Q: How can a small helical binder cover a surface where greasy, aromatic side chains lie among charged ones and exposed backbone? The target is a CTLH domain-containing protein from Mesangiospermae, and the binder has 64 residues.

Target: MSSLSRELVFLILQFLEEEKFKESVHKLEKESGFYFNMKYFEEKVQAGEWDEVEKYLTGFTKVDDNRYSMKIFFEIRKQKYLEALDRQDKAKAVEILVSDLKVFSTFNEELYKEITQLLTLGNFRYP

Starting binder: GAEELQRLHREYMREARRYDAEGDIGEAVRAMEKANDAALLGIAEADSPEELARVLREQRELEQ

The two are predicted to dock like this:
């Protein structure tokens, strides 16, 4: 994105916020990757809306960009998995393990095995 | 650590707001980019959802 385009996006975000187009603001933040809204991110984290948290983050970094991005996505996806286990939704936990967490197994196979073994504990509680 | 990165994020956000108020949109954009980097690094240092929520909540409380 060019320097002039980045300045224009900044001004558009100000306009959308001033006009209270809240959904449009956050979509443009994510699509442009220009402004990481900490208040919005905190709200979604506190609400446990992990799918939206992940979607929002993908506008600013990708899971395989560097080790910091990989850690962020791993922790979010692990939290989804642990919450599914806590509510005893094993079908969802398996889905997350196989589809979302599997990519991390090539980087830490032992950790992936440990996380997988949580499926067998029955009454796991996230600390 | 995460607290130091929160402080850096706040400092860059203040800088961005200053440049924006002065009409220097180019510098505001550059400061915002640094604020984004500090925020993402601070999130990466969190070891749990509780720590992530704490880091973000403390940032808001310091701004009040």
């Amino acid at each position: 994105m060019s320097s002039l385009s980045r300045e224009l996006v900044f001004l558009i975000l100000q306009f959308l916020e001033e006009e209270k187009f809240k959904e449009s603001v956050h979509k443009l933040e994510k699509e442009s990757g220009f402004y990481f809204n900490m208040k919005y991110f905190e709200e979604k984290v506190q609400a446990g809306e992990w799918d939206e948290v992940e979607k929002y983050l993908t506008g600013f970094t990708k899971v395989d960009d560097n080790r910091y991005s990989m850690k962020i996505f791993f922790e979010i996806r692990k939290q989804k998995y642990l919450e599914a286990l806590d509510r005893q939704d094993k079908a969802k936990a398996v889905e997350i393990l196989v589809s979302d967490l599997k990519v991390f197994s090539t980087f830490n196979e032992e950790l992936y095995k440990e996380i997988t073994q949580l499926l067998t504990l029955g009454n796991f509680r996230y600390p | 650590g995460a607290e130091e990165l929160q402080r850096l994020h706040r400092e860059y956000m203040r800088e961005a707001r200053r440049y924006d108020a002065e009409g220097d949109i180019g510098e505001a954009v550059r400061a915002m980019e640094k604020a984004n980097d500090a925020a993402l690094l601070g999130i990466a240092e969190a070891d749990s959802p509780e720590e992530l929520a704490r880091v973000l909540r403390e940032q808001r409380e310091l701004e009040q």

A: It must bury the greasy parts without leaving polar groups unpartnered. The structures and binding effects here are plausible, but all are computed rather than measured.

Q: The binder's Ile43 rests against target Phe36, Phe41 and Ile72. With I43W, is binding tightened or loosened?

A: Loosened, the prediction suggests. No reliable bound arrangement emerges, so the new contacts are unknown. Tryptophan may be too bulky here.

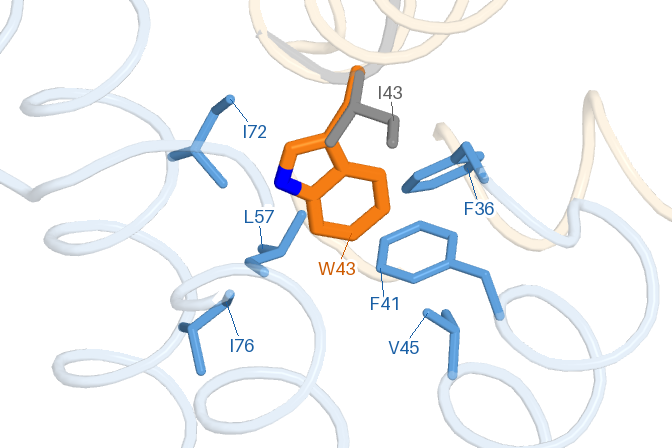
I43W beside target Phe36, Phe41 and Ile72, with the old side chain gray, the new one orange and target residues blue. Dashes in these pictures mark polar contacts in a single prediction; only those that persist from model to model count as bonds in the text.

Q: Binder Ala53 only grazes target Glu42 and Gln46. After A53R, how well does the design bind?

A: It is predicted to bind far better, becoming the best design so far. Arg53 lies against target Val45 and Gln46 and hydrogen-bonds to their backbone, which likely rewards its longer reach.

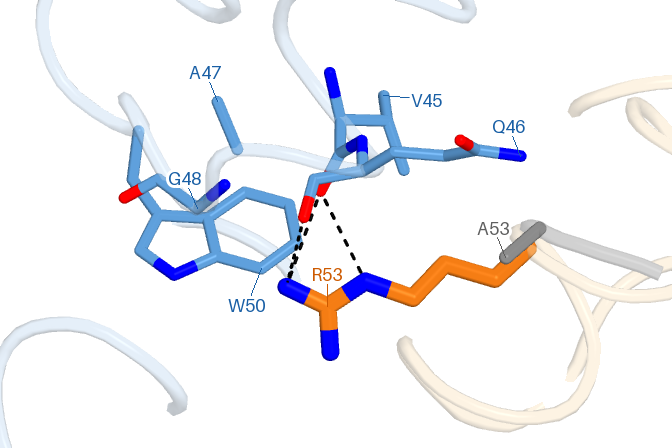
A53R with target Val45, Gln46 and Trp50.

Q: Keeping Arg53, take binder Pro49, which touches target Trp50 and Gln79. P49Q would impair recognition: true?

A: True, as modelled. Gln49 keeps both partners, so the contacts don't explain it, though a polar amide may suit the spot less well.

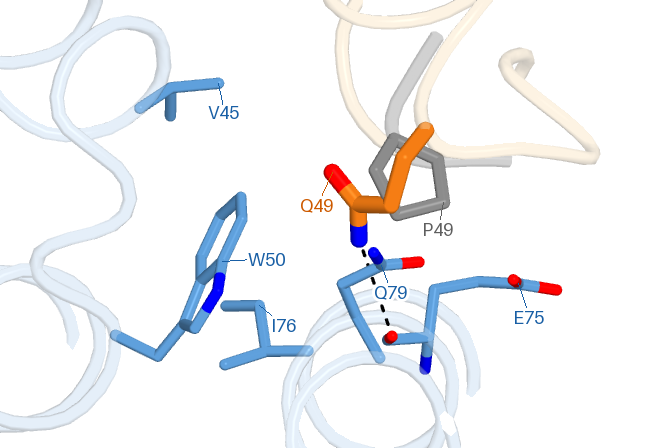
P49Q with target Trp50 and Gln79.

Q: Binder Gln6 has no lasting target contact. Does Q6L tighten or loosen binding?

A: It tightens predicted binding and is kept. Leu6 merely brushes target Met38, so the cause is unclear; it might stabilize the binder's first helix.

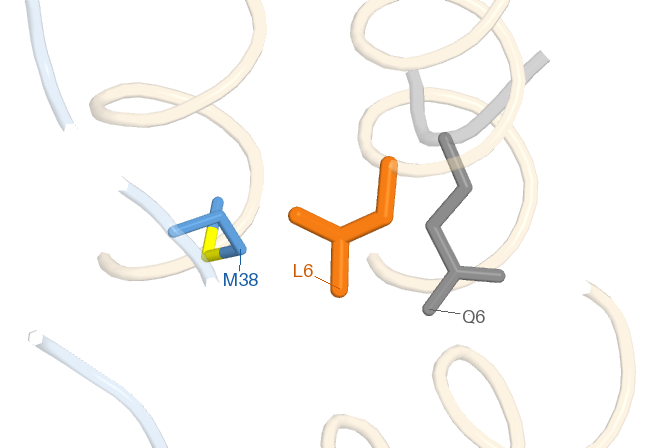
Q6L with target Met38.

Q: Binder Pro49 meets target Trp50 and Gln79, while neighboring Glu50 has no steady partner. How is binding after P49I and E50P?

A: Better, by the prediction, and both carry forward. Ile49 adds target Glu75 and Ile76 to the old contacts, while Pro50 skims Gln79. Fuller packing may help, but neither mutation can be credited alone.

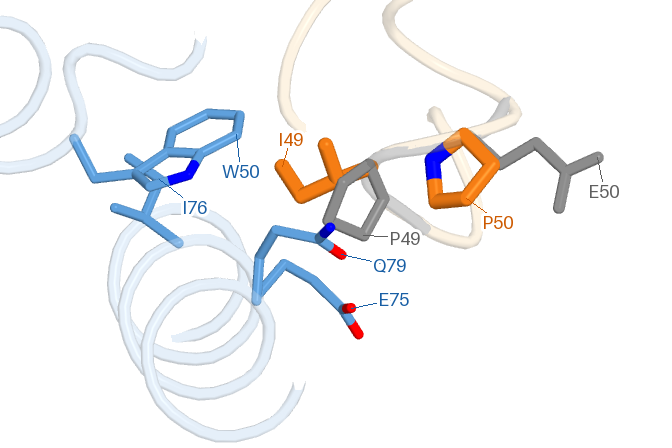
P49I and E50P with target Trp50, Glu75, Ile76 and Gln79.

Q: In the third helix, binder Leu56 covers target Phe41, Glu42 and Val45. L56N would improve recognition: true?

A: Not true; modelled recognition is far worse. Asn56 instead contacts target Gln46 and hydrogen-bonds to its backbone, apparently a poor trade for nonpolar packing.

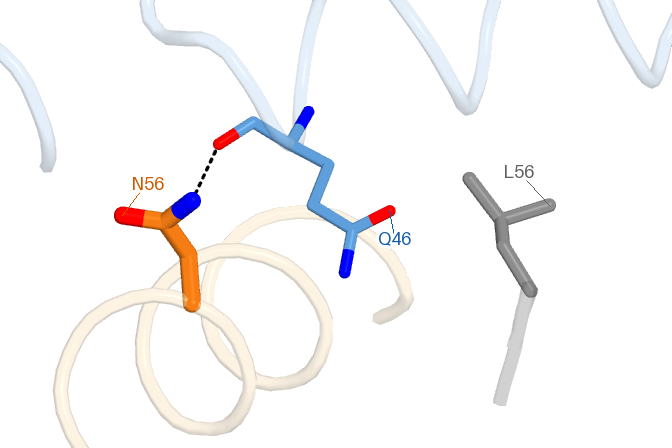
L56N with target Gln46, the old binder overlaid on the new pose.

Q: Binder Ala39 touches target Phe36. With A39M, is binding tighter or looser?

A: Looser, as computed. Met39 also reaches target Met38, but binder Ile43 loses that contact, suggesting that the longer side chain crowds its neighbor.

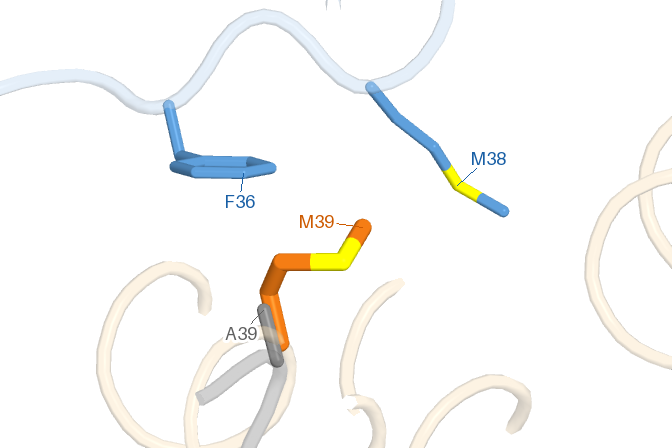
A39M with target Phe36 and Met38.

Q: Binder Ile25 lies against target Glu7, Phe10 and Leu11. How well does I25N bind?

A: About as well as the best design so far, the prediction says, and it isn't kept. Asn25 retains only Glu7, so this packing at the edge of the site seems dispensable.

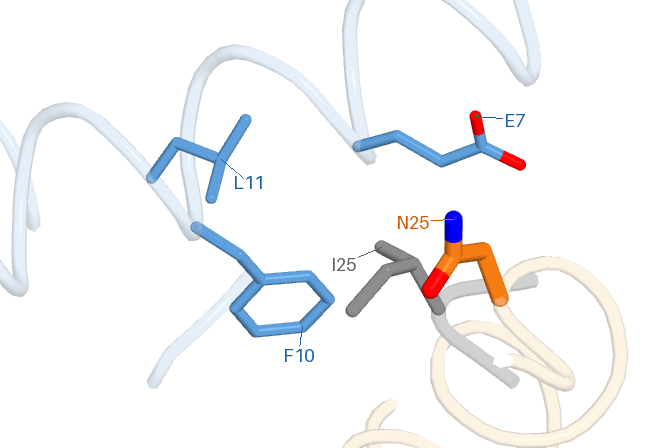
I25N with target Glu7, Phe10 and Leu11.

Q: In the binder's loop, the backbone of Ala46 hydrogen-bonds to target Lys71. A46Y would impair recognition: true?

A: True, recognition is expected to suffer. Tyr46 loses that bond and hardly reaches target Lys71 and Glu75. The ring may disturb the loop while burying little.

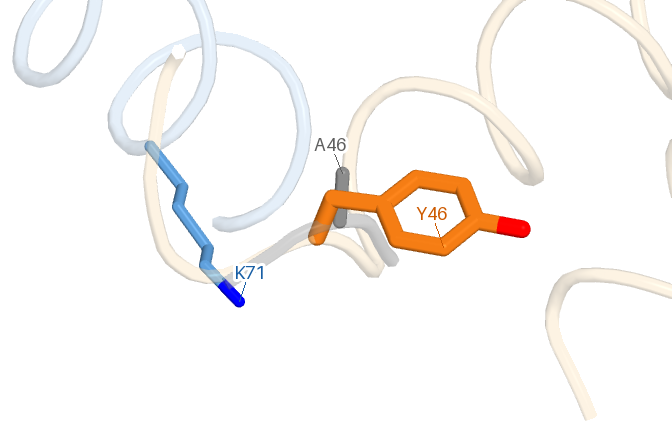
A46Y with target Lys71.

Q: Binder Arg53 now touches target Gln46 and Trp50 and bonds to the backbone of Val45 and Gln46. Does R53K tighten or loosen binding?

A: Seemingly neither, in the model, so arginine stays. Lys53 drops those bonds, but keeps one from its own backbone to Gln46 and lies along Val45, Gln46 and Trp50. A long, positive side chain may be enough.

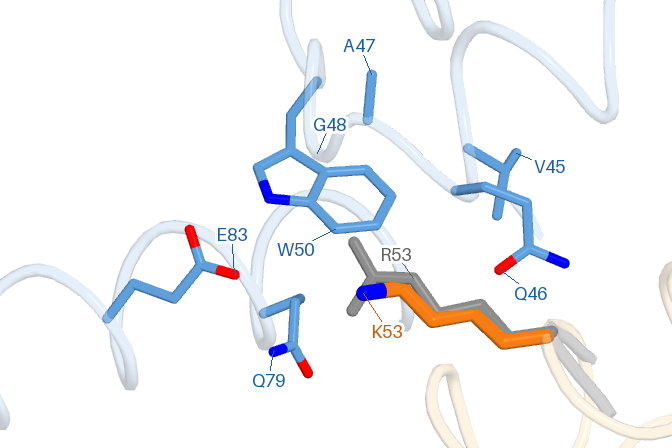
R53K with target Val45, Gln46 and Trp50.

Q: Binder Asn36 hydrogen-bonds to the target backbone at Phe34 and Phe36; binder Ile49 contacts Trp50, Glu75, Ile76 and Gln79. How is binding after N36W with I49N?

A: Predicted to be far weaker, with no dependable placement on the target. Losing the backbone bonds, losing the nonpolar packing, or both could be responsible.

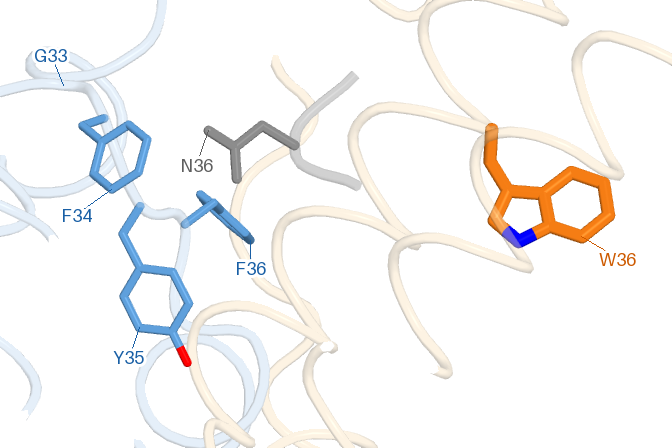
N36W with target Phe34, Tyr35 and Phe36, the variant overlaid on the earlier design's pose.

Q: Binder Ile43 now sits among target Phe36, Met38, Phe41 and Ile72. I43Y would leave recognition steady: true?

A: Not true; computed recognition falls sharply. Tyr43 keeps only Met38 and Phe41, and binder Met13 and Met32 lose aromatic contacts. As with tryptophan, a large ring seems not to fit.

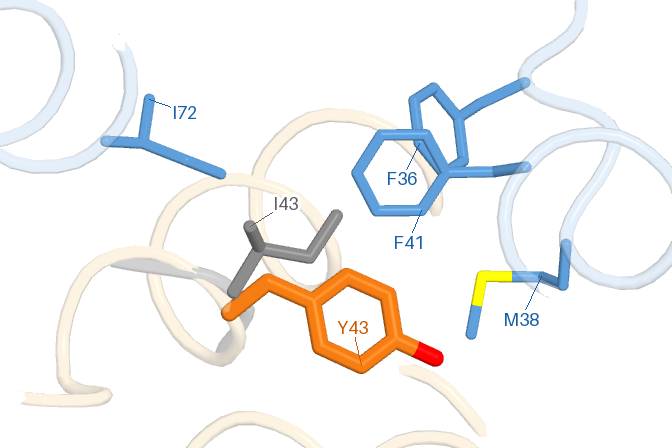
I43Y with target Phe36, Met38, Phe41 and Ile72.

Q: Starting from those same Ile43 contacts, does I43L tighten or loosen binding?

A: Neither, as predicted, and isoleucine remains. Leu43 keeps the same partners, suggesting that size and aliphatic character matter more than branching.

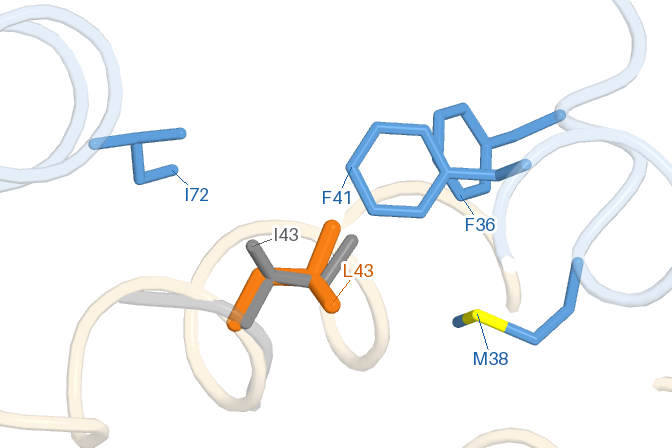
I43L with target Phe36, Met38, Phe41 and Ile72.

Q: Asp47, in the binder's loop, skims target Lys71 and Glu75. How well does D47E bind?

A: It is expected to bind about as well, and isn't adopted. Glu47 has the same charge and faint contacts, which likely explains that.

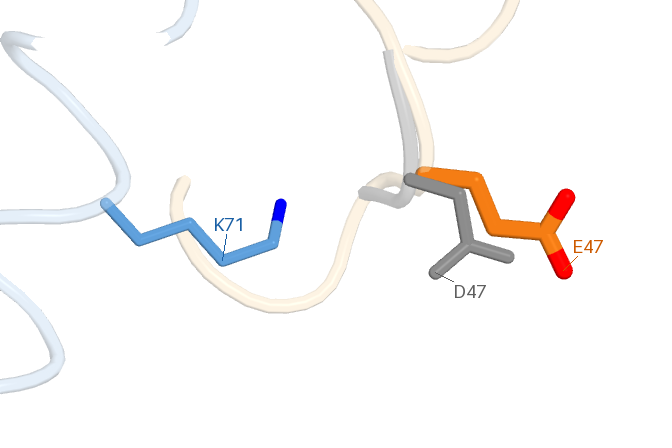
D47E with target Lys71.

Q: Binder Leu40 touches target Phe36, and binder Ala46 has its backbone bond to Lys71. L40P with A46V would impair recognition: true?

A: True, and severely, in the prediction. The binder shifts, with Pro40 just brushing target Arg67 and Val46 finding no steady partner. Proline may distort the second helix, though the mutations' effects can't be separated.

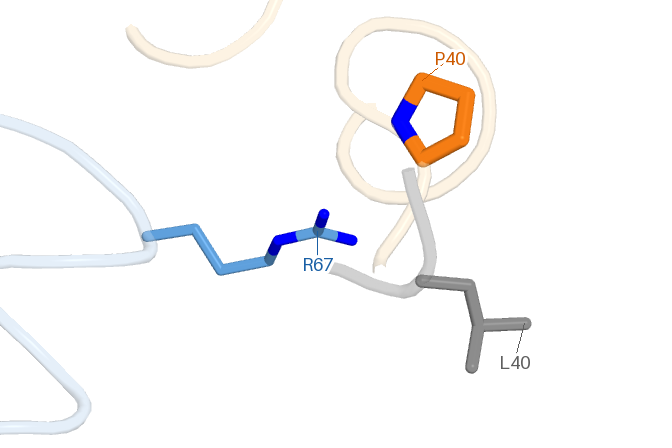
L40P with target Arg67, the old binder overlaid on the new pose.

Q: Binder Ile49 covers target Trp50, Glu75, Ile76 and Gln79; binder Leu56 covers Phe41, Glu42 and Val45. With I49L and L56A, is binding tighter or looser?

A: Much looser, as modelled. Leu49 holds only Trp50, and Ala56 loses steady contact. Binder Arg53 gains a salt bridge to target Glu83, but lost packing at either or both positions seems to outweigh it.

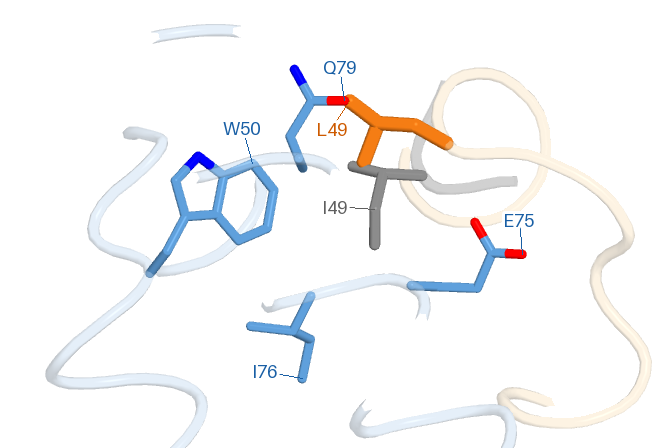
I49L with target Trp50, Glu75, Ile76 and Gln79.

Q: Binder Met32 nestles against target Phe10, Phe34 and Tyr35, and the backbone of binder Arg57 bonds to Glu42. How is binding after M32I with R57K?

A: Predicted to be better, so both are kept. Ile32 and Lys57 preserve those contacts, leaving the gain unexplained. Stiffer isoleucine might suit the rings, but neither mutation is tested alone.

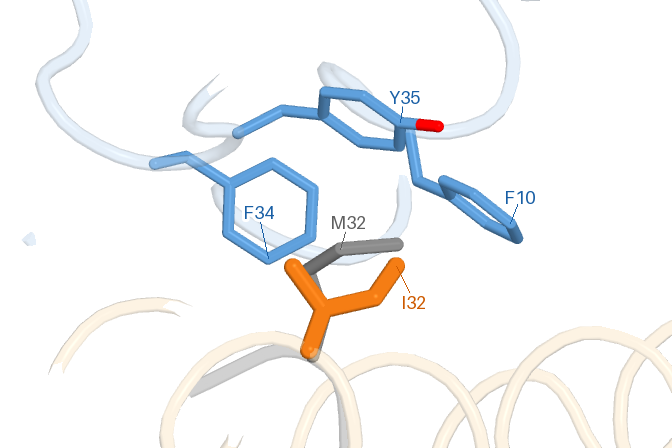
M32I with target Phe10, Phe34 and Tyr35.

Q: Which design is best overall?

A: The one combining Q6L, M32I, P49I, E50P, A53R and R57K. It has a confidently modelled interface and is predicted to bind far better than the start.

Its sequence: GAEELLRLHREYMREARRYDAEGDIGEAVRAIEKANDAALLGIAEADSIPELRRVLKEQRELEQ

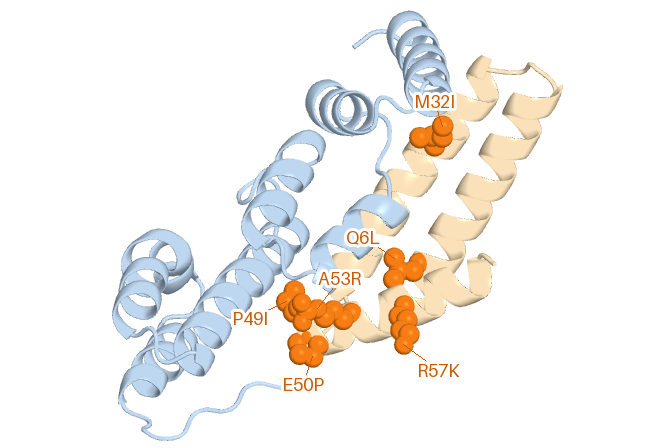
The final complex, with the target pale blue, the binder pale orange and side chains that differ from the start as orange spheres.

Q: So what does this target want from a binder?

A: The predictions favor medium-sized nonpolar side chains: isoleucine or leucine at binder position 43, against target Phe36, Met38, Phe41 and Ile72, and leucine at 56, over target Phe41 and Val45. They also favor arginine or lysine at 53, along target Gln46 and Trp50.

On the less direct evidence of paired mutations, they favor binder Ile49 by target Trp50 and Ile76, binder Ile32 among target Phe10, Phe34 and Tyr35, and binder Asn36 bonding to the target's loop backbone. Salt bridges from binder Glu33 to target Arg6 and binder Arg60 to target Glu42 flank this packing, though their worth is untested.

They disfavor large rings at binder positions 43 and 46, methionine at 39, polar amides at 49 and 56, and possibly proline within the second helix.